# Editing a nanobody against Cmr5

The target is the CRISPR type III-B/RAMP module-associated protein Cmr5 from Aquificae.

Target sequence: MNSQKLDNIEALTSKIAFEIVSKIQESKDKTKLKNLIDKSLGILSNNGIYAYYVFIISQKEEAIQIFLDELEEIFNIAKPNDKEYSHQNREEYFQLLSENLHKLLFIKQLLEKTLIYARYHAKALGD

Starting nanobody, numbered sequentially rather than by an antibody scheme: DVQLVESGGGLVQPGGSLRLSCAASGFTVSSYITGWFRQAPGKEREFIGAIEPGGGTKFYAISEKGRFTISRDNSKNTLYLQMNSLRPEDTAVYYCAKISYDDGGGDDDKDYWGQGTLVTVSS

All structures and binding outcomes here come from computation, not measurement.

## T57A/Y101L

The binder's T57, in CDR2, has no steady target contact, while Y101 in CDR3 rests against the target's D38 and R119. Were the binder to take on T57A/Y101L, the predicted result would be a large loss of binding, so the starting design remains the incumbent, the best so far.

The variant cannot be placed reliably on the target. Losing the broad tyrosine ring may matter, but so may losing a threonine that could support CDR2.

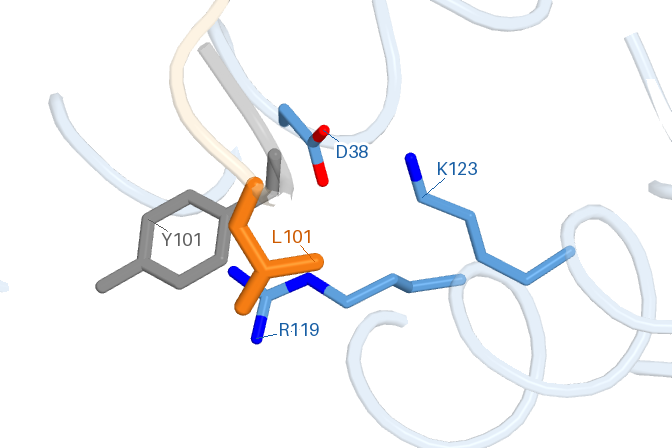
Y101L laid onto the earlier pose, with the old side chain gray, the new one orange, and target D38, R119 and K123 blue. Only one of the repeated predictions is pictured each time, with dashes for its possible hydrogen bonds; the description keeps to bonds found in a majority of the models.

## I33Q/Y101E/D111R

I33 in CDR1 touches target Y120, Y101 meets target D38 and R119, and D111 in CDR3 forms a salt bridge with target K123. Carrying I33Q/Y101E/D111R, the binder is predicted to fall far short of the incumbent.

No dependable complex emerges. Arginine at 111 would put a positive charge beside the target's lysine, a plausible cause, though the other edits could contribute.

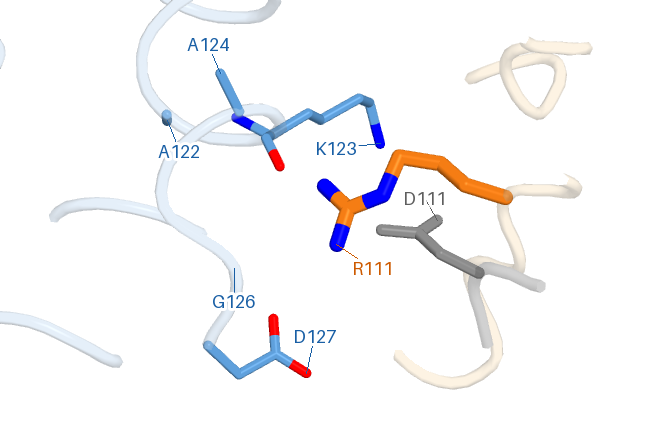
D111R with target K123, A124 and D127 among the residues drawn.

## A50L/D111Y

A50 in CDR2 sits against target Y120, and D111 pairs with target K123. Compared with the incumbent, A50L/D111Y is judged far worse in predicted binding.

The binding geometry is uncertain. Tyrosine cannot replace the acid's charge, and leucine may be too large for the space alanine fills.

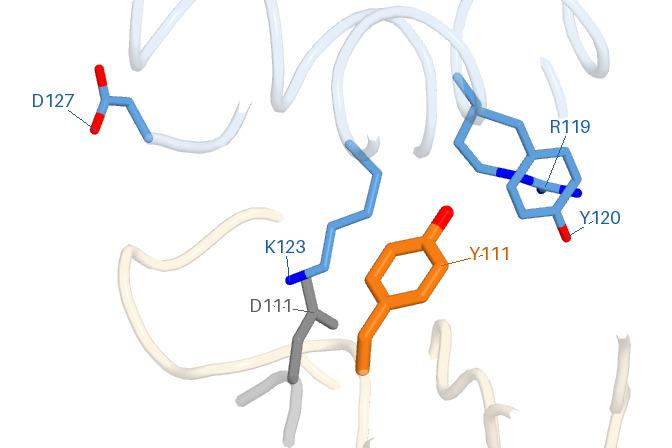
D111Y with target R119, Y120, K123 and D127.

## I33Y/A50Y/F59Y

The binder's I33, A50 and F59 all touch target Y120, and F59, in CDR2, also reaches target I116. By the model's reckoning, I33Y/A50Y/F59Y is a much weaker binder than the incumbent.

There is no trustworthy pose to inspect, but enlarging all these side chains around the same target ring probably overcrowds it.

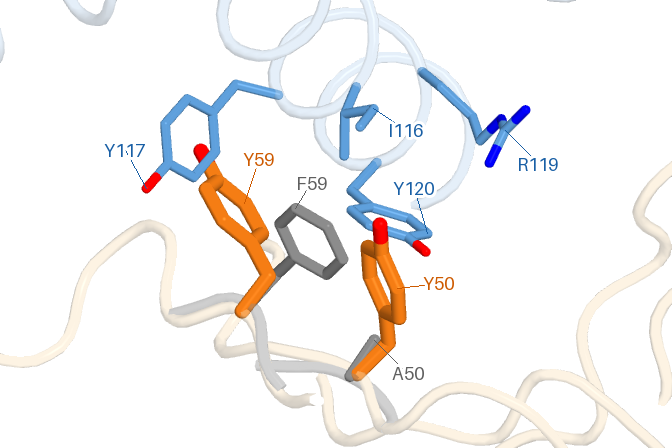
F59Y and A50Y laid onto the earlier pose, with target I116, Y117, R119 and Y120.

## V29I/I33T/I99L

V29 in CDR1 makes no lasting contact, I33 leans on target Y120, and I99 in CDR3 lies against target K123. The predicted consequence of V29I/I33T/I99L is greatly strengthened binding. This variant becomes the incumbent, and all three edits carry forward.

L99 now touches both Y120 and K123 on the target, while T33 only grazes Y120. In the binder's framework, W113 gains contact with target K123 and I62 leaves target S14. Leucine branches farther from the backbone than isoleucine, which may fit this spot better, especially with a smaller residue at 33. No edit can be credited alone, and even I29, still without steady contact, could help shape its loop.

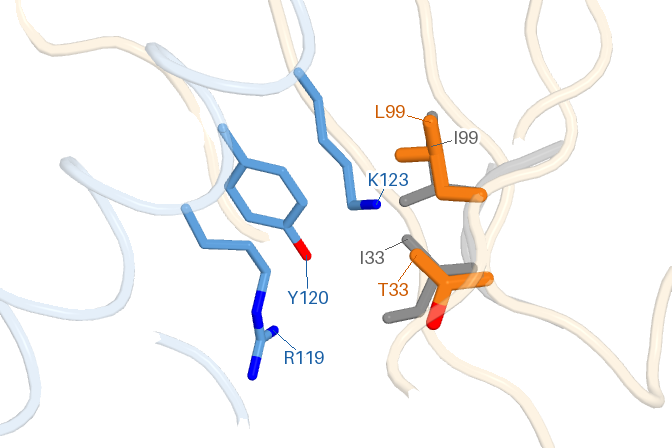
I99L and I33T with target R119, Y120 and K123.

## S100K/D103S/D111E

In CDR3, the S100 backbone hydrogen-bonds to target K123, D103 brushes target K39, and D111 makes its salt bridge. Adopting S100K/D103S/D111E would bring a large predicted loss of binding relative to the incumbent.

E111 keeps the salt bridge, but the backbone bond from K100 goes to target R119 instead. The binder's Y101 loses its contact with that arginine, and S103 holds nothing steadily. This suggests a shifted loop, for which keeping the charge pair does not compensate.

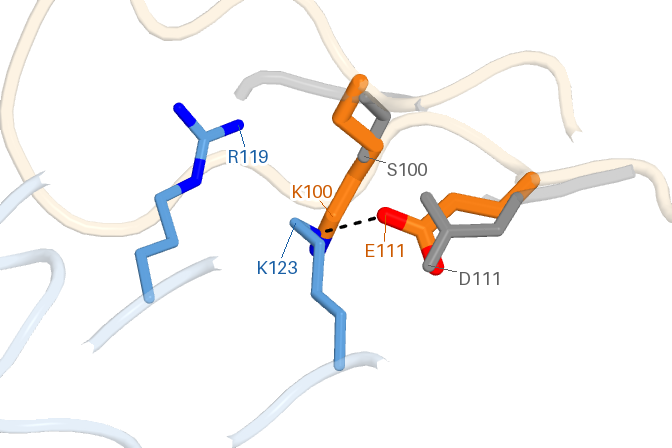
D111E and S100K with target R119 and K123, the old binder laid onto the new pose.

## G55R/S100N

G55 in CDR2 has no stable target partner, and S100 bonds through its backbone to target K123. Set against the incumbent, G55R/S100N comes out worse in computed binding.

N100 preserves the bond, and R55 finds no steady contact. The binder's F47 and I62 even pick up target H121 and S14, respectively, so the contacts don't explain the decline.

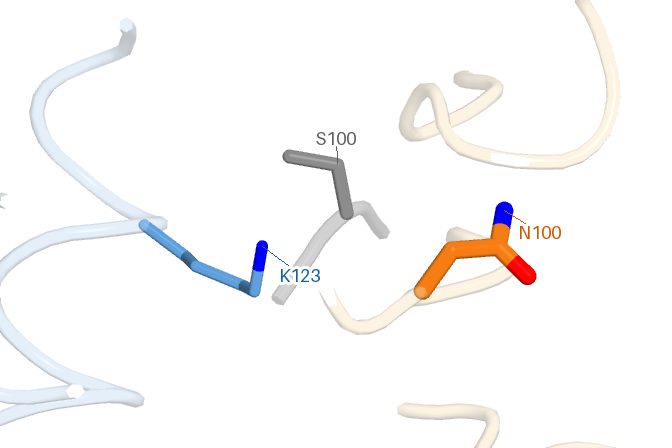
S100N with target K123.

## L99Q/Y101D/D103H

L99 spans target Y120 and K123, Y101 lies against target D38 and R119, and D103 skims target K39. The model rates L99Q/Y101D/D103H a far weaker binder than the incumbent.

It yields no convincing bound arrangement. Replacing leucine and tyrosine with an amide and a short acid likely removes useful nonpolar surface.

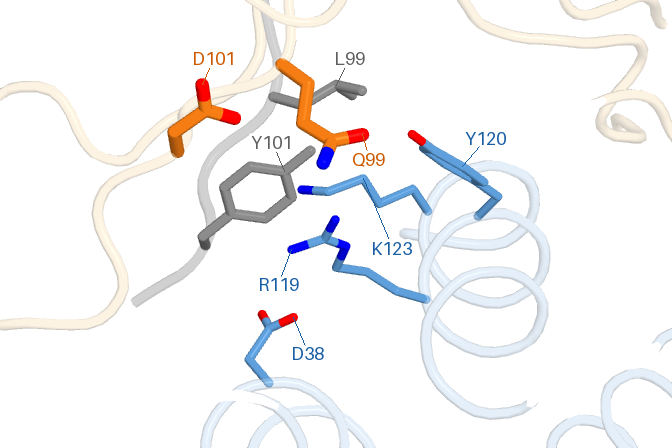
L99Q and Y101D with target D38, R119, Y120 and K123.

## T33M/A50W/F59I

T33 lightly touches target Y120, A50 sits against it, and F59 contacts both it and target I116. The expected consequence of T33M/A50W/F59I is binding far weaker than the incumbent's.

The complex cannot be modelled with confidence. Tryptophan at 50 is a natural suspect, since the variants with leucine or tyrosine there fare similarly, although each carries other edits.

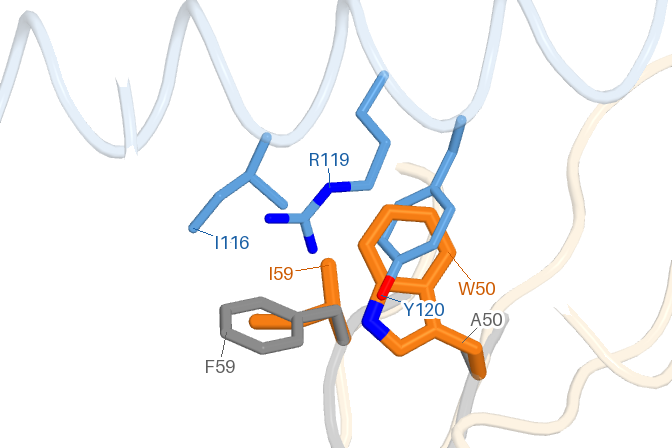
F59I and A50W laid onto the earlier pose, with target I116, R119 and Y120.

## T33N/F59I

These edits again replace T33, at the edge of target Y120, and F59, against target I116 and Y120. Were the binder to take on T33N/F59I, predicted binding would be about unchanged. The incumbent stays.

N33 and I59 keep the same contacts, so an aromatic ring at 59 appears dispensable. That points to A50W, T33M or both as the trouble in the previous variant.

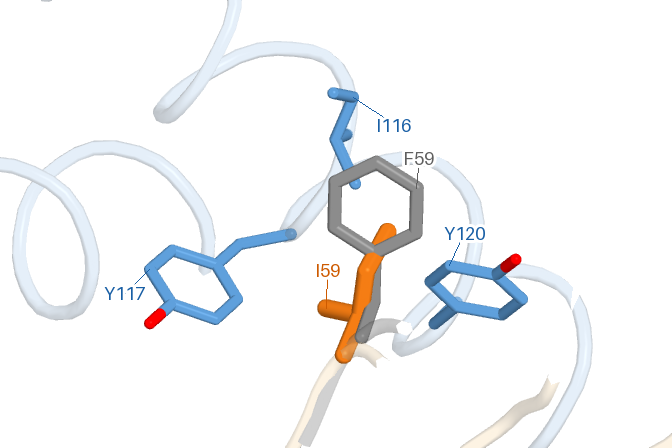
F59I with target I116, Y117 and Y120.

## D103Q/D111W

D103 has only glancing contact with target K39, whereas D111 lies against target K123 and pairs with its charge. With D103Q/D111W, the binder underperforms the incumbent by a wide margin in predicted binding.

No reliable pose is found. Trading the salt bridge for a bulky, neutral ring seems a likelier cause than altering the marginal contact at 103.

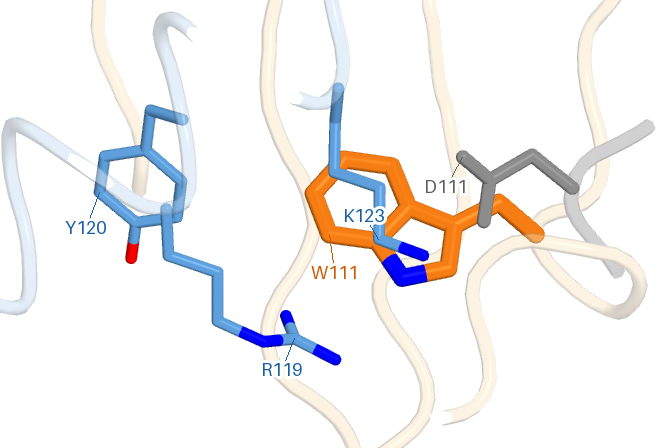
D111W with target R119, Y120 and K123.

## T33S/G104L/D111L

T33 grazes target Y120, G104 in CDR3 has no consistent contact, and D111 pairs with target K123. Weighed against the incumbent, T33S/G104L/D111L is judged far worse in modelled binding.

Its placement is again uncertain. Leucine is closer to aspartate in size but cannot form the salt bridge, and replacing the glycine may also restrict the loop.

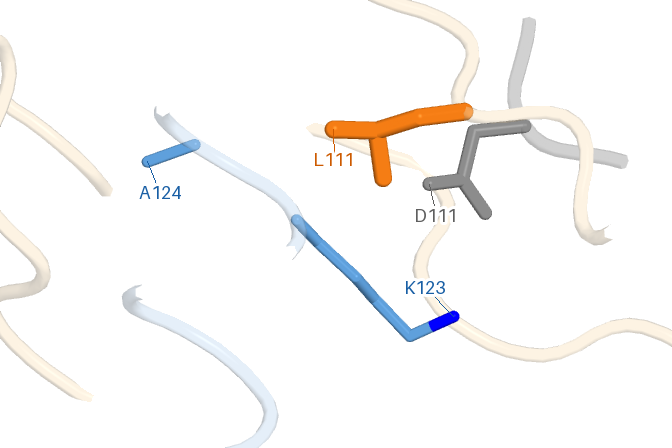
D111L with target K123 and A124.

## G55P/Y101I

G55 makes no steady contact, and Y101 rests on target D38 and R119. By the model's reckoning, G55P/Y101I is a stronger binder than the incumbent. It takes over, and both edits carry forward.

I101 keeps target R119 but gives up D38, while P55 gains no steady partner, so these contacts offer no clear explanation. Proline may stiffen CDR2, or the beta-branched isoleucine may steady CDR3. The earlier Y101L came with T57A in a different background, so it gives no clean comparison.

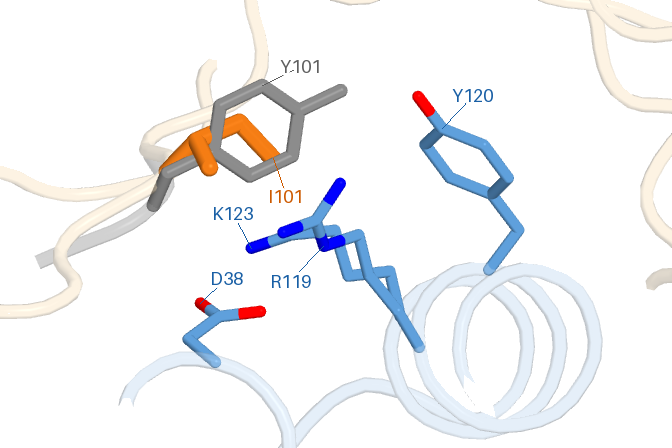
Y101I with target D38, R119, Y120 and K123.

## S100N/I101E

S100 supplies the backbone bond to target K123, and I101 lies along target R119. The computed consequence of S100N/I101E is weaker binding than the incumbent's.

N100 keeps its bond. E101 stays against target R119, adding a salt bridge to it and a hydrogen bond to target Y120, while the binder's T33 loses touch with that tyrosine. The new polar bonds may not repay the cost of stripping water from glutamate, or S100N may be responsible.

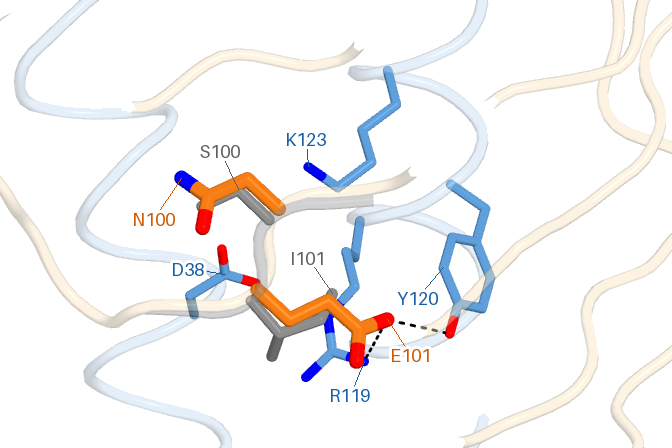
I101E and S100N with target D38, R119, Y120 and K123.

## F59M/S100N

In the incumbent, F59 touches target K113, I116, Y117 and Y120, and S100 bonds to target K123. Were the binder to adopt F59M/S100N, a loss of binding would be expected.

N100 retains the backbone bond, but M59 no longer reaches target K113. In the framework, F37 loses target K123, I62 loses target A11, and K65 loses its salt bridge to target E10. The binder may sit a little differently, and either edit could cause that.

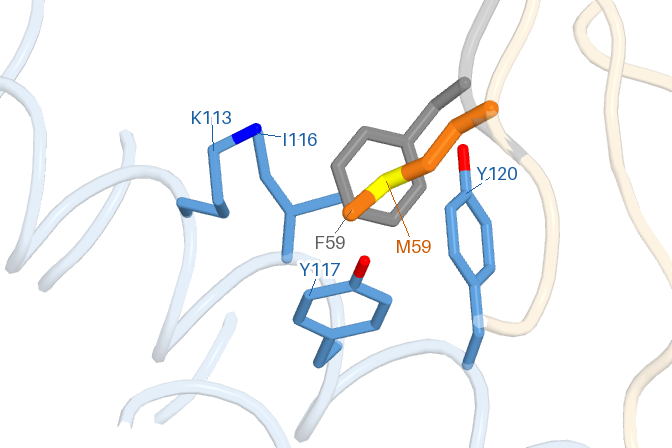
F59M with target K113, I116, Y117 and Y120.

## The final design and what the target wants

The best design is V29I/I33T/G55P/I99L/Y101I. It is predicted to bind far better than the start, with moderate confidence in the modelled interface.

Final sequence: DVQLVESGGGLVQPGGSLRLSCAASGFTISSYTTGWFRQAPGKEREFIGAIEPGPGTKFYAISEKGRFTISRDNSKNTLYLQMNSLRPEDTAVYYCAKLSIDDGGGDDDKDYWGQGTLVTVSS

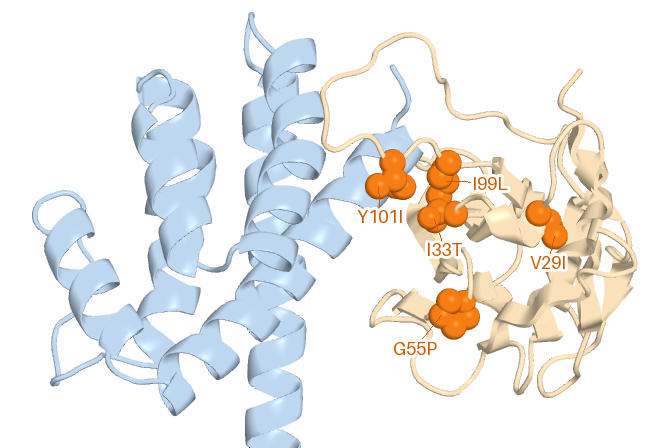
The final complex, with the target pale blue, the binder pale orange, and side chains that differ from the start as orange spheres.

The predictions favor a binder built around the target's helical residues Y120 and K123. Around Y120, they favor compact side chains at binder positions 33 and 50, with hydrophobic F47, F59 and L99. Asparagine at 33 with isoleucine at 59 is tolerated. Target K123 takes a salt bridge from D111, a backbone hydrogen bond from S100, and packing from F37, L99 and W113. For target R119, the favored partner is I101, tested together with P55.

The framework also contributes, though these positions go unedited: E44 touches target L125, R45 bonds to the backbone of target A124, I62 meets target E10 and A11, and K65 pairs with target D7 and E10.

The predictions disfavor bulk at binder position 50, acids at 101, and every tested replacement of S100 or D111, even glutamate for the latter. Each variant combines edits, so these are recurring patterns rather than isolated effects.